User: What surface of the target, a bacterial N-acetyltransferase domain-containing protein, does the binder cover?

Target sequence: MIREIRVEDAASFLQLSKQLDEETKFMLYETGERKTTVEQQEKMVHRFIENEYATIFVAVKEERIVGFILVDGNNIQRKRHVAGIVIGILQEYSGRGIGTSLFKEVEKWARLHDVWRLELTVMAHNTRAQALL

Starting minibinder sequence: SDVSVEEVVEAVARRPGEPGVYRVDGVRFRIQLILDRADDGPDTVTIVVENLDPERVPVSPDIRFALMRPFLRRLGIID

Backbone model:
């Protein structure tokens, strides 16, 4: 199921983030080193929900968040045309159409907003980034 | 002259890190594929698609996202 994030999703979203840290081997964090509290995550989610030019969609399987796509637009008039996009999906759930569904939700959202420039960043799982070369 | 989405993708993938300007569906886009590879850290891929003629609406409003899909497919993010 794909839906917009809710504040009550904060704990599940934080667990997703910790798992993605493990799968992507971030240099700044070792496994289990992320220090964000559930309360801090709730504040972040609340900020996105209140911002007309930002959104987060989540993929839910068996009451667990297994993927997300985040759009961080700018509410300053001259910068409303730029949207930063981040997508993350647990490796176990890759190849199941979840990324396609998440991306479609951002396409719908973007039609409602005057965006000229898209900057999408993907954290590559394993060696997938090398396949682009 | 206009190029297809497929032609843009092939041209961009051959020269990662270099921005290019392409006309697709009558609209100019600046497109760049940025690969940030660390020896022992996570790899990231940033795909930049910028409409250089914002006063013009392409015939297909989805073209900005259609330019991203082939890269996301190669990364295993979408089908």

Advisor: It covers an exposed strand edge and the helices beside it. One binder strand pairs with the target's strand from W116 to A124, while a binder helix lies over the neighbouring, largely hydrophobic surface. All structures and binding effects here are model predictions, and experiments might show something different.

User: Each variant changes the binder, starting from the best design so far. What does A38->F do?

Advisor: Predicted binding is about the same, so the starting design stays. Position 38, in the binder's second strand, makes no lasting contact with the target as either alanine or phenylalanine. The added ring seems to have nothing to settle against.

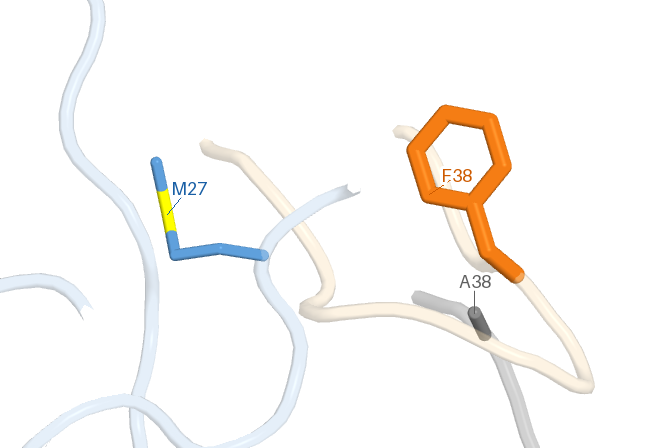
A38->F near target M27, with the old side chain in gray, the new one in orange and target residues in blue. Dashes in these pictures mark polar contacts in a single prediction; the text counts only contacts that most of the models share.

User: And L35->P, in the same strand?

Advisor: This too is predicted to leave binding much as it is, and it is not kept. Proline touches target L133 as leucine does. It often disrupts strands because it lacks a backbone NH, but here it appears tolerated.

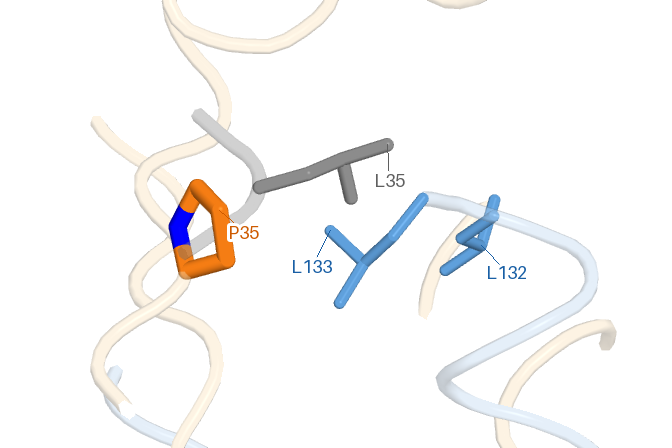
L35->P with target L132 and L133.

User: What about V45->H, in the pairing strand?

Advisor: It is predicted to impair binding, so valine stays. The backbone hydrogen bond with target V122 survives, but the side chain leaves target L132 for A124. A compact, strand-favouring valine probably suits the hydrophobic L132 better than a polar ring does.

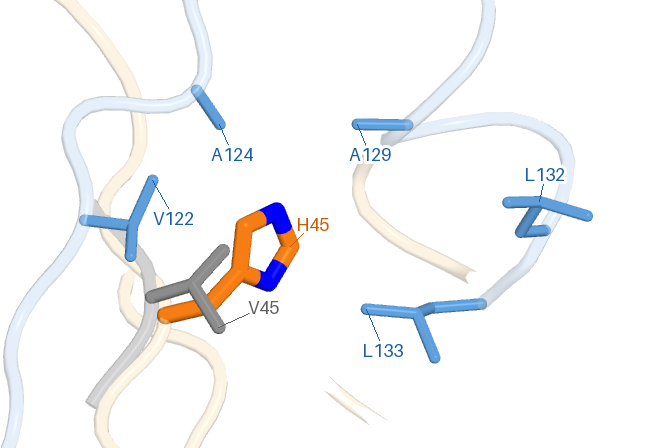
V45->H with target V122, A124, A129, L132 and L133.

User: How does V48->I fare?

Advisor: No real difference in binding is predicted, and valine remains. Both branched side chains rest against target E119, and the extra carbon finds no new partner.

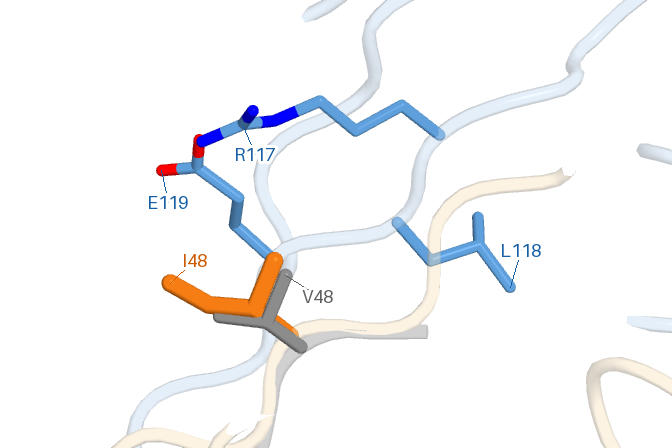
V48->I with target R117, L118 and E119.

User: Suppose V45->R comes together with L75->A.

Advisor: The pair is predicted to impair binding and is dropped. R45 keeps the backbone bond to target V122 but loses target L132. In the binder's helix, L75 lies against target V122, R128 and L132, whereas alanine only grazes V122 and A129. Both changes take hydrophobic cover from L132, a plausible cause, though their shares cannot be separated.

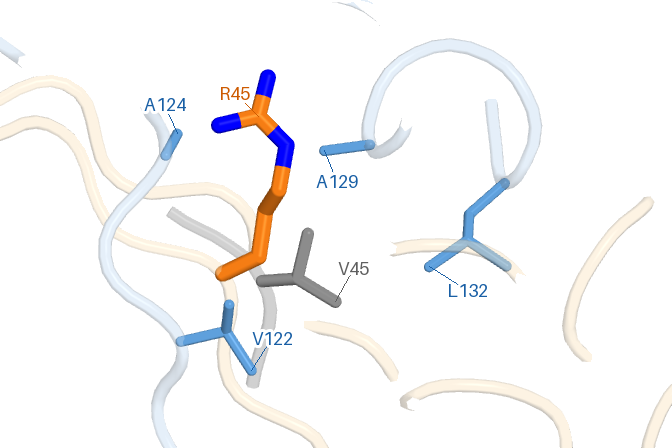
V45->R with target V122, A124, A129 and L132.

User: What happens with L35->F?

Advisor: Binding is predicted to hold steady, so leucine stays. The ring reaches target L132 as well as L133, yet the wider contact brings no evident benefit.

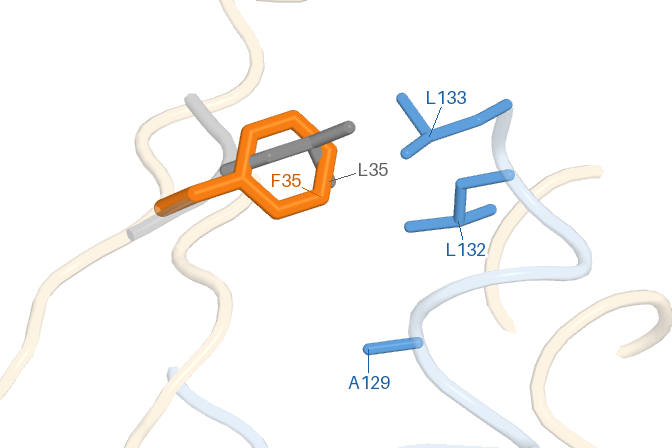
L35->F with target A129, L132 and L133.

User: And D43->N, near the start of the pairing strand?

Advisor: This change is predicted to improve binding, and the variant becomes the best design so far. Both residues form a backbone hydrogen bond with target A124, and asparagine actually loses a contact with target A129, so the contacts do not explain the gain. Since the two are similar in shape, removing a negative charge that is costly to shield from water may be what helps.

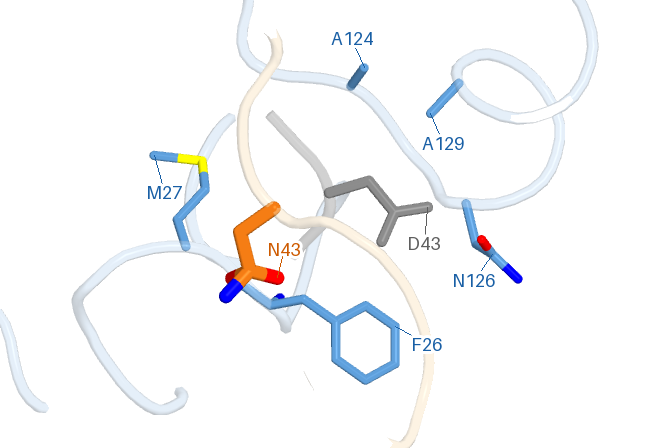
D43->N with target F26, M27, A124, N126 and A129.

User: What do F65->W and L72->M do together in the helix?

Advisor: They are predicted to impair binding, and neither is kept. W65 retains phenylalanine's contacts with target F103, V106, E107, A110 and L118 and adds I85, while M72 meets target F103 and L120 as leucine does. However, binder R69 loses target F103 and binder F71 loses target L132. The bulkier ring or the more flexible methionine may unsettle the helix.

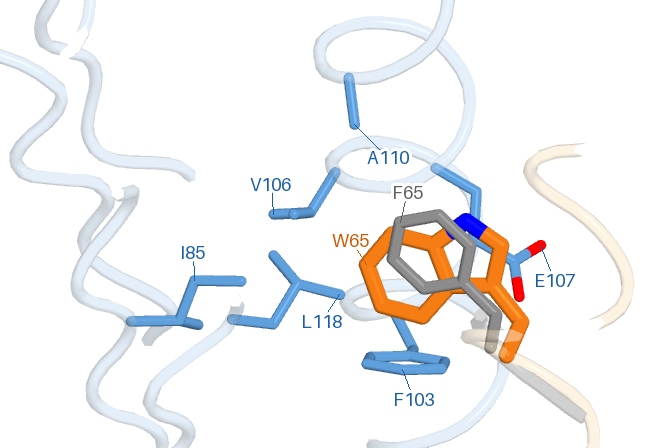
F65->W with target I85, F103, V106, E107, A110 and L118.

User: How about F65->L alone?

Advisor: Leucine is predicted to impair binding, so it is discarded. It still reaches target F103, E107 and L118 but no longer V106 or A110. The smaller side chain probably fills this space less well than the ring.

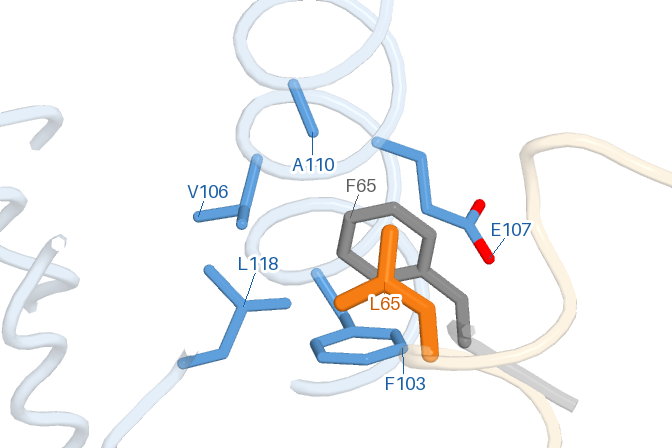
F65->L with target F103, V106, E107, A110 and L118.

User: And F65->Y?

Advisor: Tyrosine is predicted to improve binding and joins N43 in the best design so far. The ring now lies against target T100 and F103, away from V106, E107, A110 and L118. Binder R64 gains a salt bridge with target E107, and binder D62 is no longer near that like charge, although it also loses a salt bridge with target R111. The hydroxyl may favour a more exposed ring position, and the gain could come from this wider rearrangement.

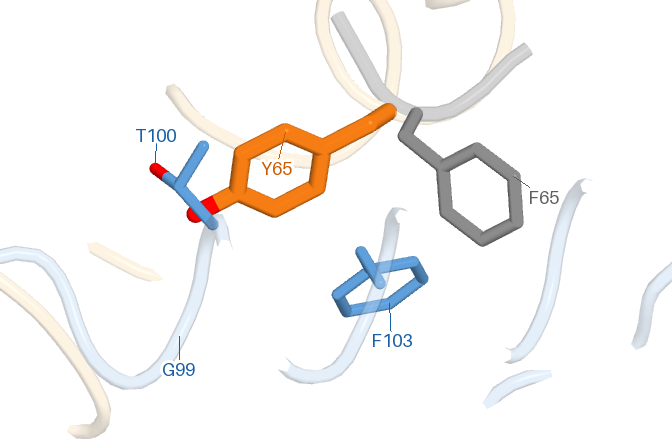
F65->Y with target G99, T100 and F103, the old binder laid onto the new pose.

User: What does P54->L do, in the loop after the pairing strand?

Advisor: It is predicted to impair binding severely, so proline stays. Both residues touch target W116, and binder E50 and R64 even gain contacts with it, so lost contact is no explanation. Proline may hold the loop in shape, or its ring may sit particularly well against tryptophan.

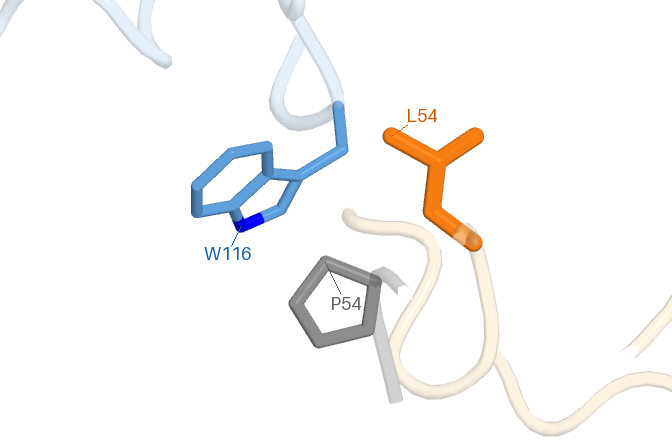
P54->L with target W116.

User: What about L35->S?

Advisor: Predicted binding is essentially unchanged, and serine is not adopted. In this design L35 only brushes target A129 and L133, and serine has no persistent contact. With proline and phenylalanine also neutral, this position seems to contribute little.

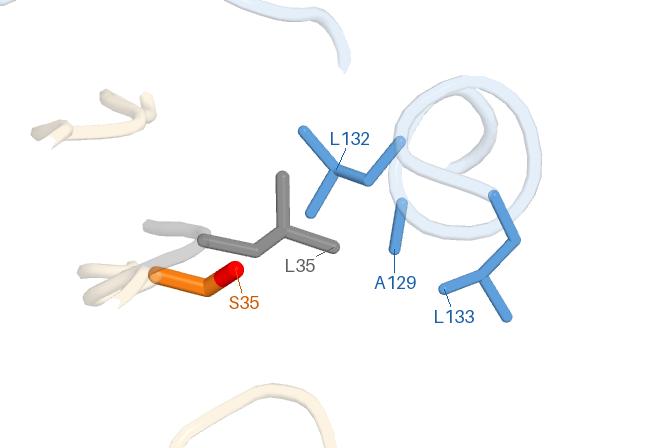
L35->S with target A129, L132 and L133.

User: How do P42->A and E50->Q fare together?

Advisor: This variant is predicted to impair binding greatly and is set aside. Binder position 42 trades its contact with target M123 for one with K25. At position 50, glutamine touches target W116 and R117, but a hydrogen bond replaces glutamate's salt bridge with R117. Losing either the charge pair or proline's rigidity could be responsible.

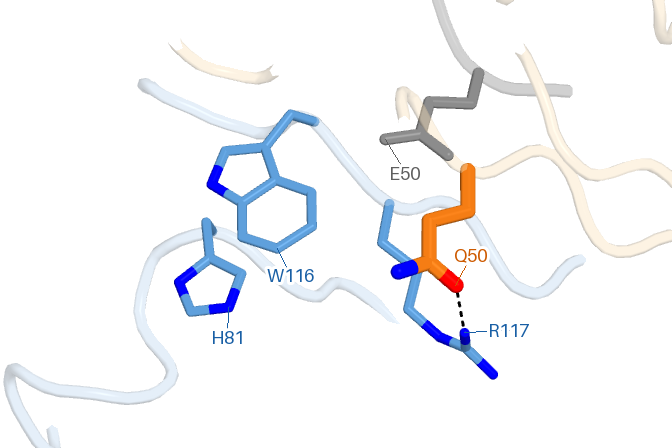
E50->Q with target H81, W116 and R117.

User: And N43->T with N51->I, at opposite ends of the pairing strand?

Advisor: Together they are predicted to improve binding, and both carry forward with Y65. In the best design going into this variant, N43 hydrogen-bonds to target N126 as well as A124. Threonine keeps those links, adds a backbone bond to N126 and touches target A129. I51 keeps the backbone bond with target W116 and also rests its side chain against it. Nearby, binder S60 and R64 gain hydrogen bonds with target R111 and W116, respectively. Both new residues are beta-branched and may steady the strand, but neither can take the credit alone.

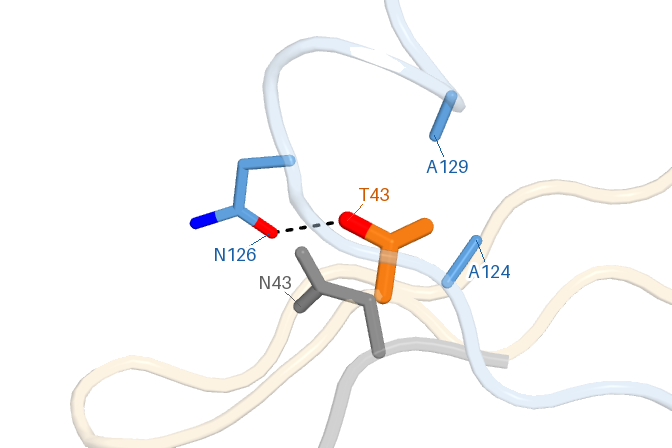
N43->T with target A124, N126 and A129.

User: What comes of I47->L with I51->S?

Advisor: The combination is predicted to impair binding heavily, so both isoleucines stay. The backbone bonds with target L120 and W116 persist, but serine gives up the side-chain contact with W116. Binder S60 also loses target R111, and binder M68 loses target L118. Both changes remove beta-branching, which may loosen the strand, though the cost cannot be assigned to just one.

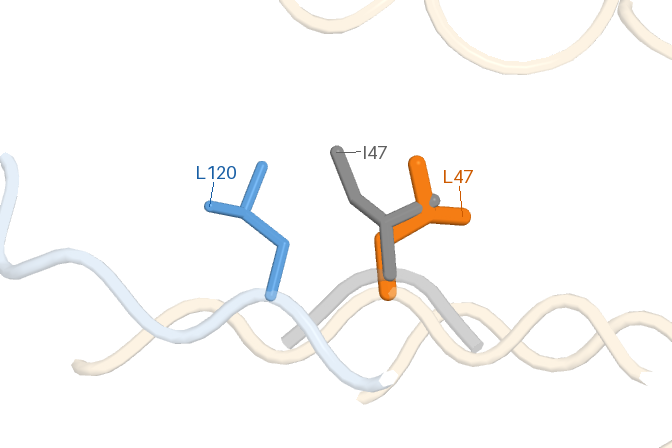
I47->L with target L120.

User: What does P54->L do now that T43 and I51 are present?

Advisor: Again it is predicted to impair binding sharply, and it is dropped. Leucine still touches target W116, while far along the strand binder T43 loses its hydrogen bonds to target N126. The same result in two settings suggests that proline supplies a shape that leucine cannot.

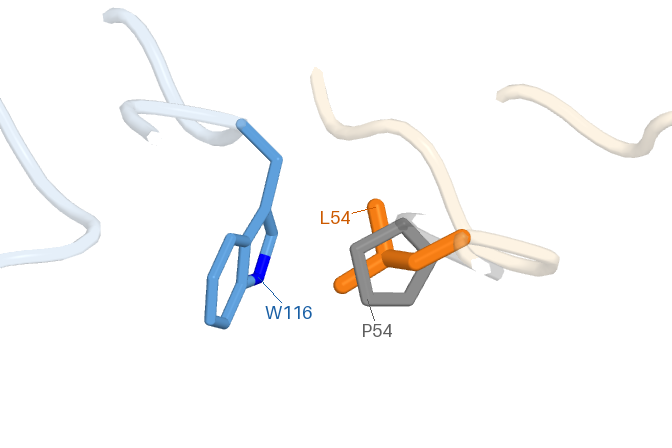
P54->L with target W116.

User: How about T43->E?

Advisor: Glutamate is predicted to impair binding by a wide margin, so threonine remains. The backbone bond with target A124 holds, but E43 merely touches target N126 without hydrogen-bonding to it, and the A129 contact goes. Along with the earlier gain on replacing aspartate, this suggests the site prefers a short, uncharged polar residue.

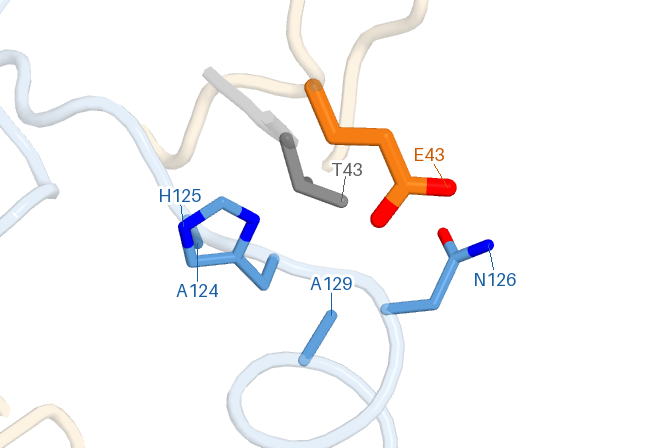
T43->E with target A124, H125, N126 and A129.

User: What about R64->Y with I77->V?

Advisor: Binding is predicted to stay about level, and neither change is kept. Tyrosine gives up the salt bridge with target E107 and the bond to target V115's backbone. Instead it lies against E107 and hydrogen-bonds to it through the backbone, while keeping links to target L118 and W116. Binder V77 retains target V122 and adds F26. Gains and losses may cancel, so the salt bridge does not look indispensable.

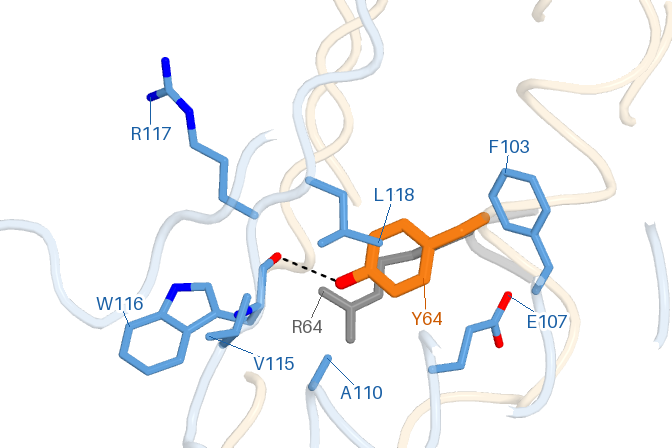
R64->Y with target F103, E107, A110, V115, W116, R117 and L118.

User: And E50->Q by itself?

Advisor: On its own it is predicted to impair binding drastically, so glutamate stays. Glutamine hydrogen-bonds to target R117 and gains contact with W116, but cannot form the salt bridge. As the two side chains are nearly the same size, the charge is probably what matters. This change could account for the earlier paired loss, leaving the effect of P42->A unknown.

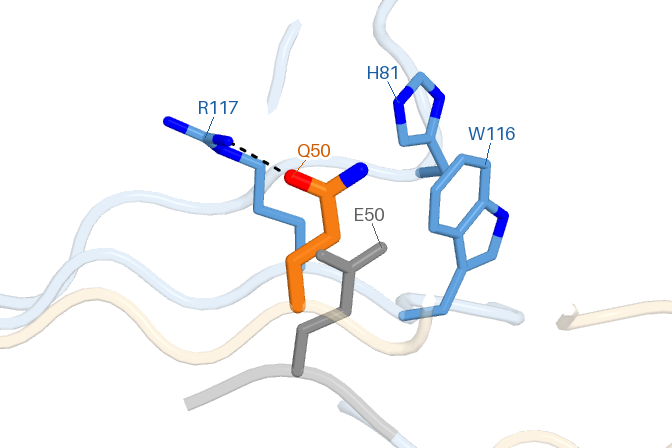
E50->Q with target H81, W116 and R117.

User: Which design is best overall?

Advisor: It is the one carrying D43->T, reached by way of asparagine, along with N51->I and F65->Y. Together these are predicted to improve binding greatly over the start, and the modelled interface is a confident one.

Final binder sequence: SDVSVEEVVEAVARRPGEPGVYRVDGVRFRIQLILDRADDGPTTVTIVVEILDPERVPVSPDIRYALMRPFLRRLGIID

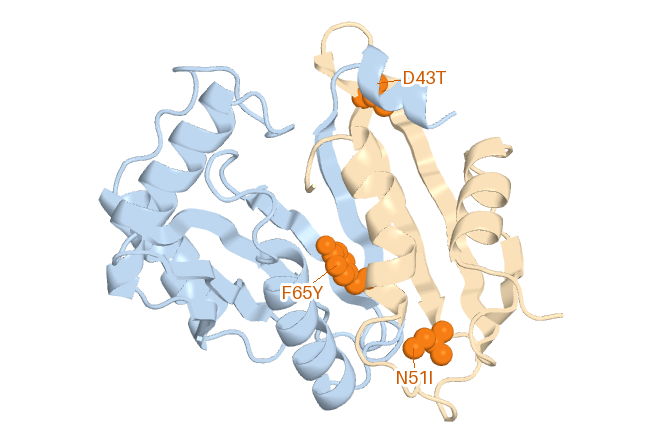
The whole final complex, with the target in pale blue, the binder in pale orange and the side chains that differ from the start as orange spheres.

User: What does this target want from a binder?

Advisor: The predictions favor a strand whose backbone at positions 43, 45, 47, 49 and 51 pairs with target A124, V122, L120, L118 and W116. That pairing survives even in much poorer variants, so the side chains matter too. Position 43 does best with a short, neutral residue that can hydrogen-bond to target N126, and position 45 with a compact hydrophobic one against target L132. Position 50 wants a negative charge facing target R117, and position 54 a proline beside target W116. Isoleucines at 47 and 51 are favored, though the evidence comes only from paired changes.

In the binder's helix, the predictions favor tyrosine at 65 against target T100 and F103. The best design also has M68 and L72 over target F103 and L120, and L75 against target L132, although none is tested alone. Binder positions 35, 38 and 48 seem indifferent to the changes tried.

The predictions argue against an acidic residue at 43, histidine at 45, a neutral amide at 50, and leucine at 54 or 65. They also caution against stripping hydrophobic cover from target L132, or expecting a larger side chain to help simply because it touches more of the target.